The target is the endoribonuclease Nob1 from Ignisphaera: MLDFDIRCEAQERVLVLDTAAFLAGLQLHIYGHRLVTVPRVIEEVKDEASVRGLEMALTVNRVEVVEPKKEYREQARSIAKDVGSLTKLSETDLDVLALALQLRDVGCRVVVVTDDYSLQNTVALIGIEFQPVKSTGIKRPRLFRKSLNTS

The starting design is a 69-residue minibinder: NYEENLYVSRLIIGIIFLKRMKEKGIKDKKEIEKRARYGETDAEKVTNPELREKFIKLKEEYEELLKEN

Predicted starting complex, target first:
Amino acid sequence: MLDFDIRCEAQERVLVLDTAAFLAGLQLHIYGHRLVTVPRVIEEVKDEASVRGLEMALTVNRVEVVEPKKEYREQARSIAKDVGSLTKLSETDLDVLALALQLRDVGCRVVVVTDDYSLQNTVALIGIEFQPVKSTGIKRPRLFRKSLNTS
Amino acid sequence: NYEENLYVSRLIIGIIFLKRMKEKGIKDKKEIEKRARYGETDAEKVTNPELREKFIKLKEEYEELLKEN
Repeated sequence: MLDFDIRCEAQERVLVLDTAAFLAGLQLHIYGHRLVTVPRVIEEVKDEASVRGLEMALTVNRVEVVEPKKEYREQARSIAKDVGSLTKLSETDLDVLALALQLRDVGCRVVVVTDDYSLQNTVALIGIEFQPVKSTGIKRPRLFRKSLNTS
Repeated sequence: NYEENLYVSRLIIGIIFLKRMKEKGIKDKKEIEKRARYGETDAEKVTNPELREKFIKLKEEYEELLKEN
């Protein structure tokens, strides 16, 4: 087994991306931030344009894909149950929450990037920062749009 | 280390795409050949023997997909 040992400098800001972030191409427009996601999110990115964006991000924007540890998946489910969001969160949402919990435990400053209100509410109730995909800097007219066929 | 984490991430994505092609019955031979080439190239670049072997196996699984068509 390959151990994916993610570490952070003290309070290093790490953005945990849900599926909507990749469908919007957020990973292509954010630089200087550590971007992390879970395999279930990658499994949901299926359209040709979004898949090409993922491939580009591996070479330019450095997206890390991390499988959450079992104990954090269990913790995420327990938290979602306690706050009443369990039936509103997908298995993908639960994995995103699990990764956020894991990263917080290792000292990262975690920001969950999602437009899902239930996930936003859940992370907020336990003190984890979130940002909507729309407000994370992707709403600028894109430098890439004018030269997309050469990018 | 961070460089290894990036290769692990690339491996995970390659495995997901292979599974997707098998499940959908995707038969785009050029796309399959491209992804097998990615596995070969990554295997040549990594220094970790376990990672290298996993990339070689990934390349071989894409090549097997070509034979099924």

The site on Nob1 has a hydrophobic middle, including Pro39, Ile42, Val51, Leu58 and Val65, bordered by acidic Glu43, Glu55 and Glu64. The binder lays its first helix across this patch, while its second reaches target Glu55 and its third meets target Leu2.

All structures and binding outcomes here come from computation, and none has been measured. Mutations are always in the binder, and each candidate is compared with the baseline, the best design so far.

## Candidate 1: positions 6 and 16

Binder Leu6 rests against Nob1 Arg62, and binder Ile16 against Nob1 Pro39, Ile42 and Glu43. What does p.Leu6Val/p.Ile16Met do?

Predicted affinity decreases sharply, and no reliable bound structure emerges. Valine shortens the reach and methionine adds flexibility, so either could be responsible.

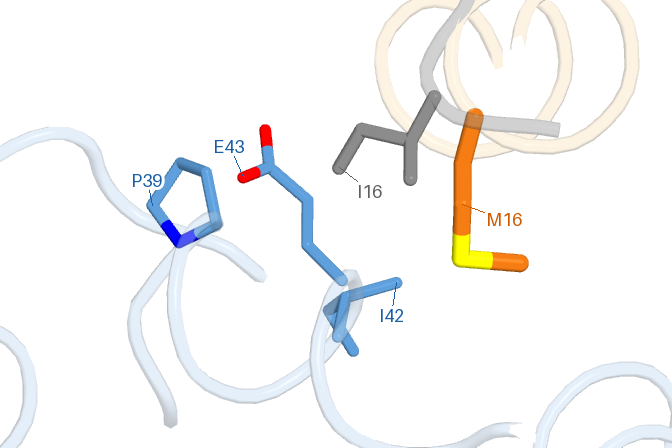
The p.Ile16Met site, with the old side chain gray, the new one orange, and target Pro39, Ile42 and Glu43 blue. The close-ups each come from a single predicted structure, whose polar contacts are dashed; the description keeps to bonds found in a majority of the models.

## Candidate 2: positions 20 and 50

Binder Arg20 hydrogen-bonds to the backbone of target Ile42, Glu43 and Val45 and leans on target Lys46, while binder Glu50 touches target Leu2. How does p.Arg20His/p.Glu50Tyr fare?

It ranks far worse and cannot be placed with confidence. Histidine is probably too short to reproduce arginine's hydrogen bonds, though the tyrosine may contribute.

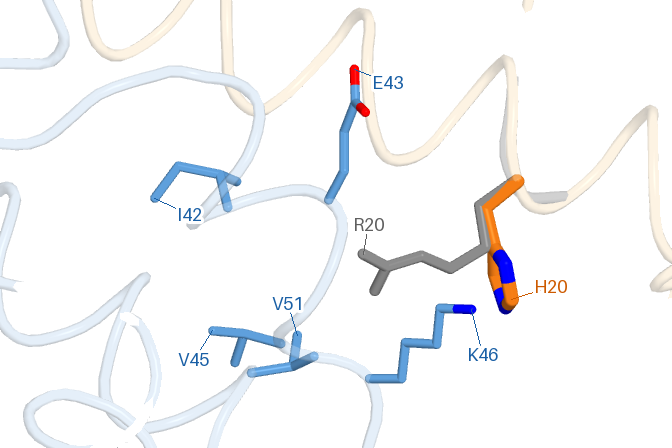
The p.Arg20His variant overlaid on the earlier pose, near target Ile42, Glu43 and Val45.

## Candidate 3: positions 2 and 6

Early in the first helix, binder Tyr2 and Leu6 contact target Glu64 and Arg62, respectively. What follows from p.Tyr2Arg/p.Leu6Met?

The pair scores above the baseline and is carried forward. Arg2 forms salt bridges with target Glu12 and Glu64, despite lying against the target's positive Arg34. Met6 meets target Asn61, and binder Phe17 gains contact with target Glu55. Charge pairing is a plausible reason, but neither mutation is tested alone.

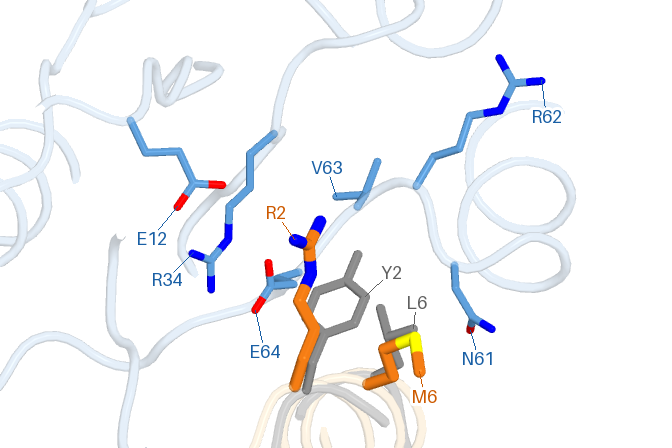
The p.Tyr2Arg/p.Leu6Met pair with target Glu12, Arg34, Asn61, Arg62 and Glu64.

## Candidate 4: positions 20 and 50

What happens with p.Arg20Met/p.Glu50Gly, which replaces the arginine bonded to Nob1's backbone and the glutamate beside Nob1 Leu2?

The change is computed to be very unfavorable, leaving no trustworthy pose. Methionine is long but its side chain donates no hydrogen bonds, and glycine might also loosen the third helix.

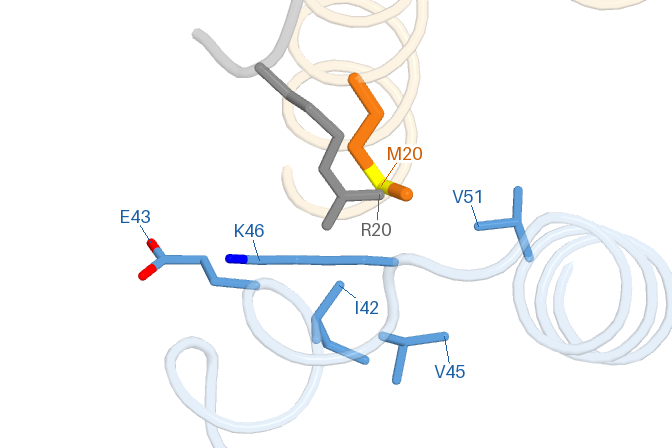
The p.Arg20Met site beside target Ile42, Glu43, Val45 and Lys46.

## Candidate 5: positions 20 and 35

Binder Arg20 holds the target backbone, and binder Arg35 forms a salt bridge with target Glu55. Where does p.Arg20Gln/p.Arg35Met land?

It scores far below the baseline. The binder docks differently, with Gln20 at target Glu64 and Val65, and Met35 grazing target Glu67. The two arginines may together help set its orientation.

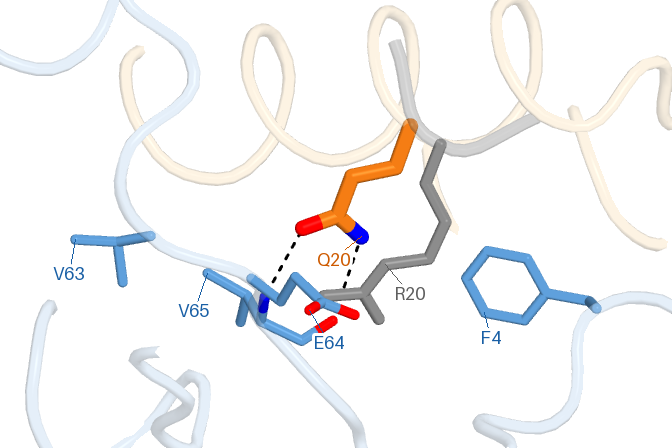
The p.Arg20Gln site near target Glu64 and Val65, with the old binder overlaid on the new pose.

## Candidate 6: positions 31 and 50

Binder Glu31 sits near the similarly charged target Glu55, and binder Glu50 against target Leu2. Does p.Glu31Asp/p.Glu50Gly alter the ranking?

It ranks about the same, so the baseline stays. Asp31 has no lasting target contact, Gly50 only brushes Leu2, and binder Arg10 gains a hydrogen bond to target Asn61. Since Gly50 is tolerated here, losing Arg20 is the likelier cause in candidate 4.

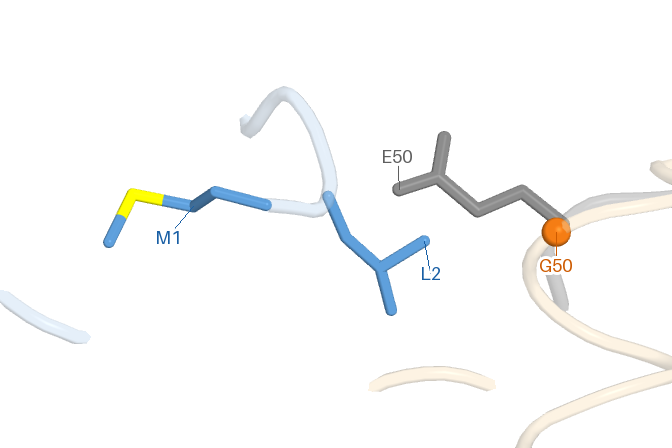
The p.Glu50Gly site beside target Met1 and Leu2.

## Candidate 7: positions 10 and 13

Binder Arg10 skims target Leu58, Thr59 and Asn61, while binder Ile13 nestles among target Ile42, Leu58 and Val65. What comes of p.Arg10Lys/p.Ile13Val?

Predicted affinity increases, making this the baseline. Lys10 hydrogen-bonds to Asn61, and Val13 keeps Ile42 and Leu58. Target Glu55 gains a salt bridge with binder Lys34 and is no longer close to binder Glu31, although binder Leu51 and Lys54 leave target Leu2. Better polar pairing may outweigh the lost packing.

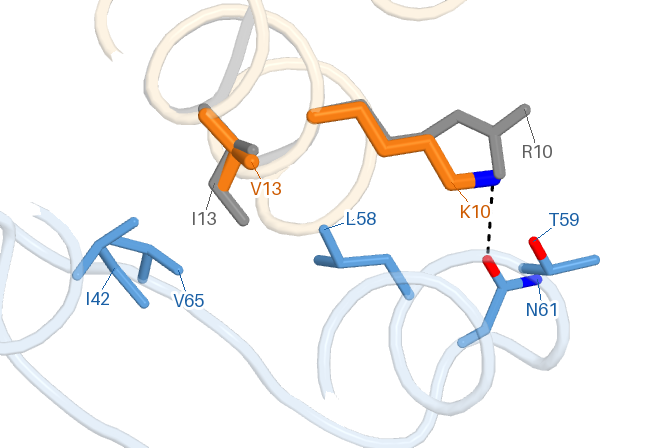
The p.Arg10Lys/p.Ile13Val pair with target Ile42, Leu58, Asn61 and Val65.

## Candidate 8: positions 13 and 20

With binder Val13 on target Ile42 and Leu58, and binder Arg20 on the target backbone, how does p.Val13Met/p.Arg20Phe rank?

It ranks far worse, with no convincing placement. Phenylalanine cannot supply arginine's hydrogen bonds, and methionine may crowd the space that valine fills.

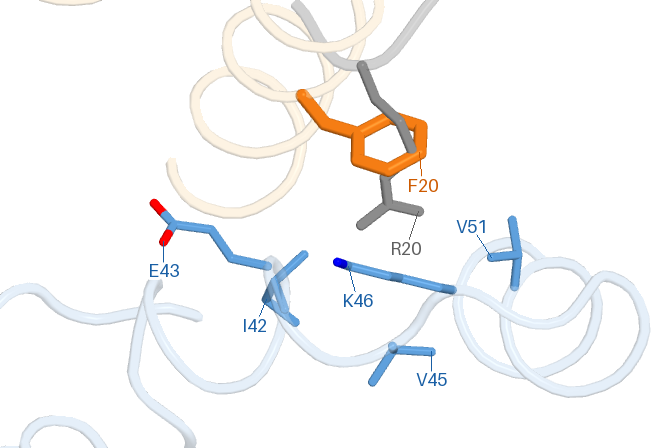
The p.Arg20Phe variant overlaid on the earlier pose, near target Ile42, Glu43 and Val45.

## Candidate 9: position 2

Binder Arg2 now pairs with target Glu64 and lies against target Arg34. What is the effect of p.Arg2Ile?

Predicted affinity is essentially unchanged, and arginine stays. Ile2 keeps only the Arg34 contact. Losing an attraction and a repulsion together may roughly cancel out.

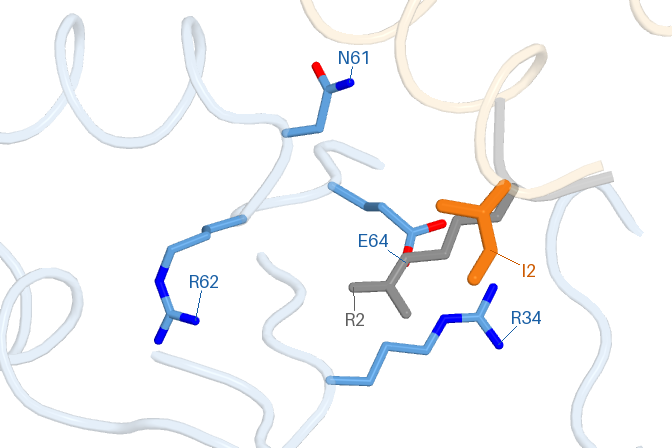
The p.Arg2Ile site with target Arg34 and Glu64.

## Candidate 10: positions 2 and 16

Binder Arg2 meets target Arg34 and Glu64, and binder Ile16 covers target Pro39, Ile42 and Glu43. How does p.Arg2Lys/p.Ile16Leu compare?

It scores below the baseline. Lys2 makes only glancing contact with target Asn61 and Glu64, while Leu16 keeps isoleucine's partners. Candidate 9 loses the same salt bridge without penalty, so leucine's shape may matter, but the contacts don't settle it.

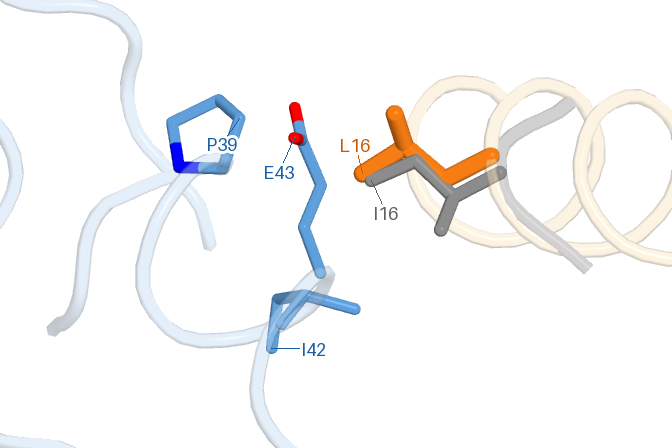
The p.Ile16Leu site against target Pro39, Ile42 and Glu43.

## Candidate 11: position 9

Binder Ser9 sits against target Glu64 and Val65, hydrogen-bonding to the latter's backbone. What does p.Ser9Asp bring?

This single mutation is computed to be strongly unfavorable, and the binding position becomes uncertain. Aspartate probably disrupts the hydrogen bond while pushing negative charge toward Glu64.

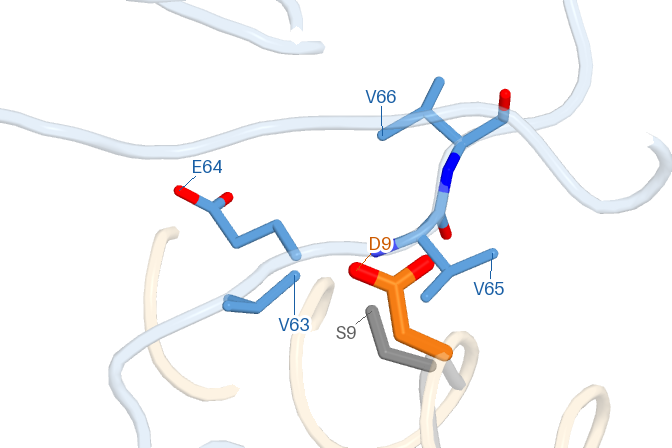
The p.Ser9Asp variant overlaid on the earlier pose, along target Val63 to Val66.

## Candidate 12: positions 12 and 49

Binder Ile12 touches target Pro39 and Val65, whereas binder Pro49 has no regular target partner. Does p.Ile12Trp/p.Pro49Phe make a difference?

It scores level with the baseline and is not kept. Trp12 retains both partners and adds target Glu67, but binder Val13 loses target Ile42, perhaps offsetting that gain. Phe49 remains unengaged.

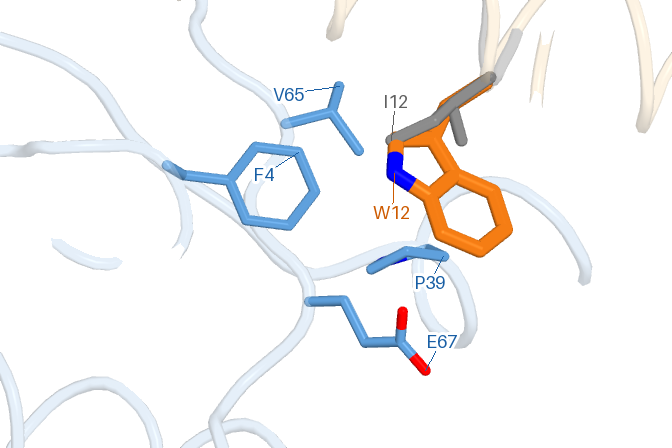
The p.Ile12Trp site with target Phe4, Pro39, Val65 and Glu67.

## Candidate 13: positions 13 and 48

Binder Val13 contacts target Ile42 and Leu58, and Asn48, in a binder loop, contacts target Phe4. What about p.Val13His/p.Asn48Phe?

Predicted affinity decreases steeply. His13 adds target Leu54 and Glu55, but the pose shifts, and binder Phe17 loses target Val51 and Glu55 while binder Lys34 loses its salt bridge. Phe48 scarcely reaches Phe4. The bulkier, more polar histidine may be displacing the helix.

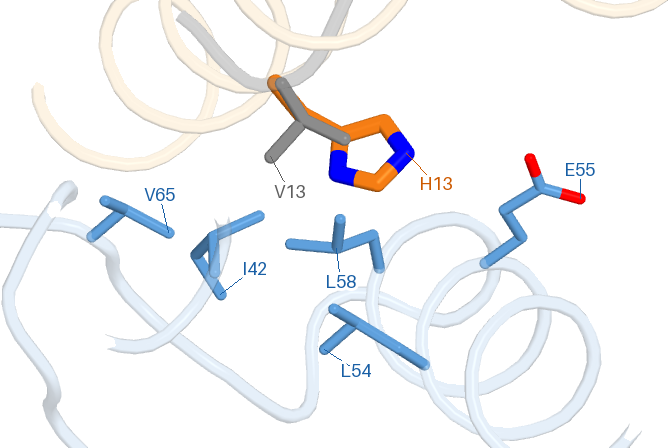
The p.Val13His site among target Ile42, Leu54, Glu55 and Leu58.

## Candidate 14: positions 10 and 51

Binder Lys10 hydrogen-bonds to target Asn61, and binder Leu51 lightly touches target Phe4. How does p.Lys10Glu/p.Leu51Met turn out?

The pair ranks far worse. Met51 sits more fully against Phe4, but Glu10 loses the hydrogen bond. Reversing the charge near an acidic surface is the likelier problem.

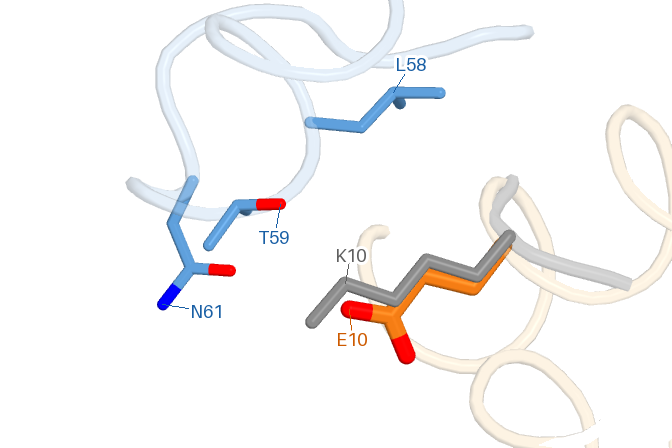
The p.Lys10Glu site near target Leu58, Thr59 and Asn61.

## Candidate 15: positions 17 and 35

Binder Phe17 spans target Ile42, Val51 and Glu55, and binder Arg35 pairs with that same glutamate. What results from p.Phe17Val/p.Arg35Asn?

It scores far below the baseline. Neither replacement stays in touch with Nob1, presumably because both are too short. A new contact between binder Lys10 and target Leu58 does not compensate.

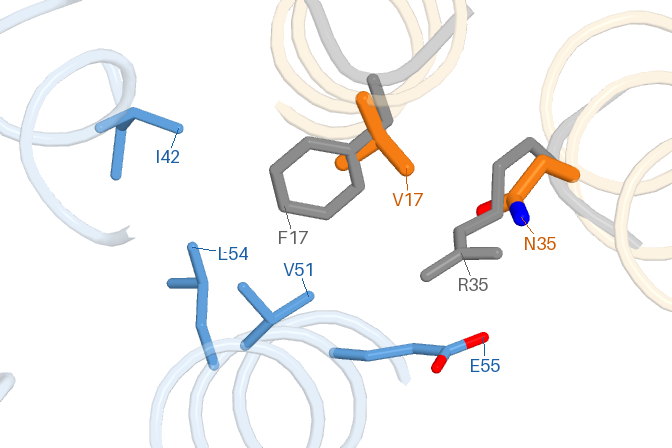
The p.Phe17Val/p.Arg35Asn pair with target Ile42, Val51, Leu54 and Glu55.

## Candidate 16: position 16

Binder Ile16 lies over target Pro39, Ile42 and Glu43. What does removing one carbon with p.Ile16Val do?

The ranking hardly moves, and isoleucine stays. Val16 gives up Pro39, and binder Lys34 loses its bridge to target Glu55. A similarly branched side chain on Ile42 and Glu43 appears sufficient.

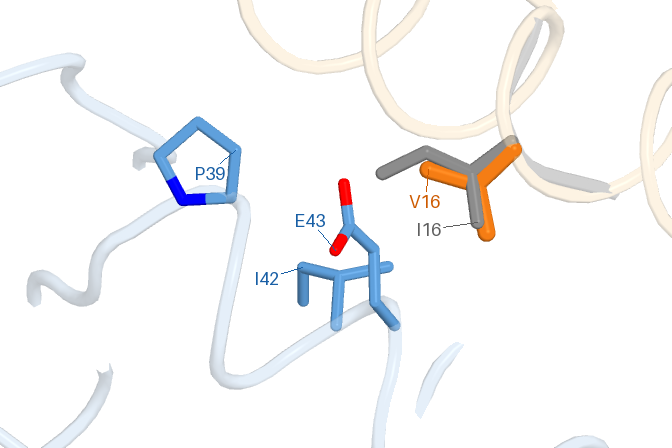
The p.Ile16Val site with target Pro39, Ile42 and Glu43.

## Candidate 17: positions 9 and 10

Binder Ser9 and Lys10 hydrogen-bond to target Val65 and Asn61, respectively. Where does p.Ser9Phe/p.Lys10Gln leave the design?

Predicted affinity decreases greatly, and no dependable complex appears. A phenyl ring probably cannot fit where serine meets the target strand, and losing lysine's charge may add to the cost.

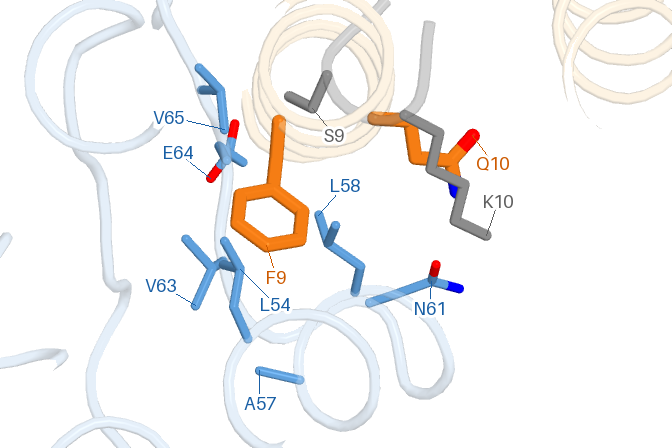
The p.Ser9Phe/p.Lys10Gln variant overlaid on the earlier pose, near target Leu58, Asn61, Glu64 and Val65.

## Candidate 18: positions 10 and 49

Binder Lys10 engages target Asn61, while binder Pro49 makes no consistent target contact. How does p.Lys10Leu/p.Pro49Tyr perform?

It is computed to be highly unfavorable, with the pose unresolved. Leucine offers neither charge nor a side-chain hydrogen bond. Candidate 12 tolerates an aromatic residue at 49, which points toward position 10.

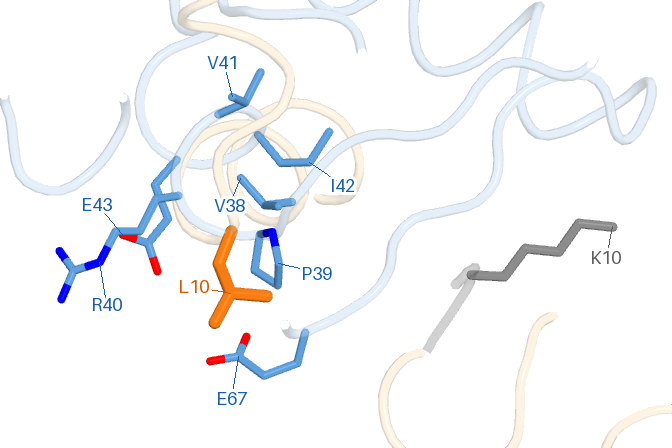
The p.Lys10Leu variant overlaid on the earlier pose, with target Val38 to Glu43 and Glu67.

## Candidate 19: position 21

Met21, in the binder's first helix, has no persistent contact with Nob1. What does p.Met21Ile change?

It ranks better and becomes the baseline. Ile21 has no persistent contact either, but binder Val8 and Leu51 gain packing against target Phe4 and Leu2, respectively. Meanwhile, binder Met6 loses target Val63, and binder Glu31 again approaches target Glu55. The contacts offer no direct explanation, though the helices may settle differently.

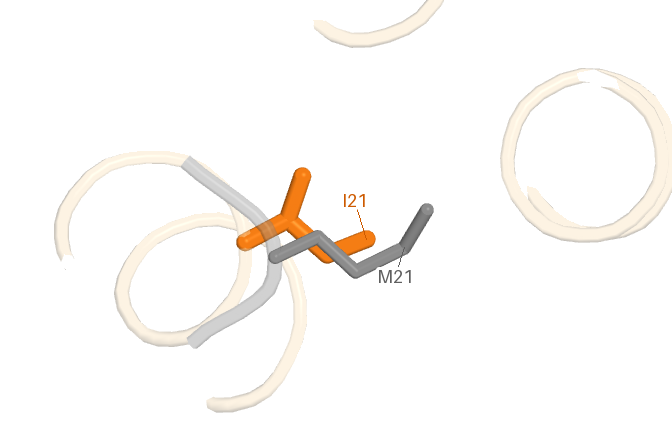
The p.Met21Ile site, with no target residue near enough to draw.

## What Nob1 wants from a binder

The best design overall is candidate 19: NREENMYVSKLIVGIIFLKRIKEKGIKDKKEIEKRARYGETDAEKVTNPELREKFIKLKEEYEELLKEN

It carries p.Tyr2Arg/p.Leu6Met/p.Arg10Lys/p.Ile13Val/p.Met21Ile, ranks far better than the start, and has a confidently predicted interface.

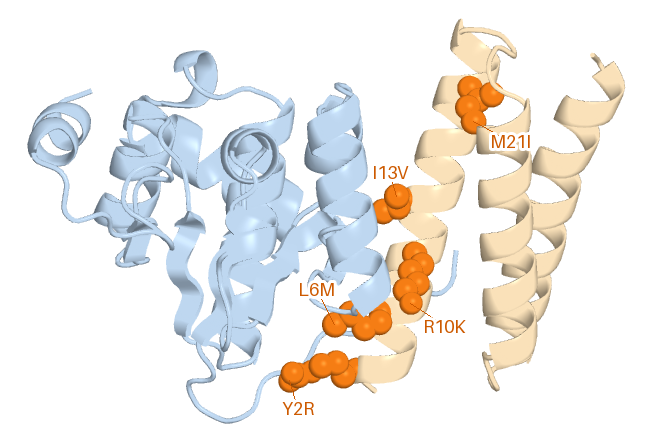
The final complex, with the target pale blue, the binder pale orange, and side chains that differ from the start as orange spheres.

The predictions favor a first helix with a hydrophobic center and hydrogen bonds on either side. On one side, small binder Ser9 meets the backbone of target Val65, and positive binder Lys10 reaches target Asn61. On the other, binder Arg20 bonds to the backbone of target Ile42, Glu43 and Val45. Between them, the favored binder residues are a hydrophobic one at 12, compact valine at 13, isoleucine or valine at 16, and phenylalanine at 17.

Around that center, binder Lys34 and Arg35 complement target Glu55, and isoleucine is preferred to methionine at binder position 21. Binder positions 2, 12 and 50 appear more forgiving.

The predictions argue against acid or bulk at 9, losing the positive charge at 10, large side chains at 13, shortening 17 and 35 together, and replacing Arg20. Of these warnings, only aspartate at 9 is tested alone, so the others remain inferences from paired mutations.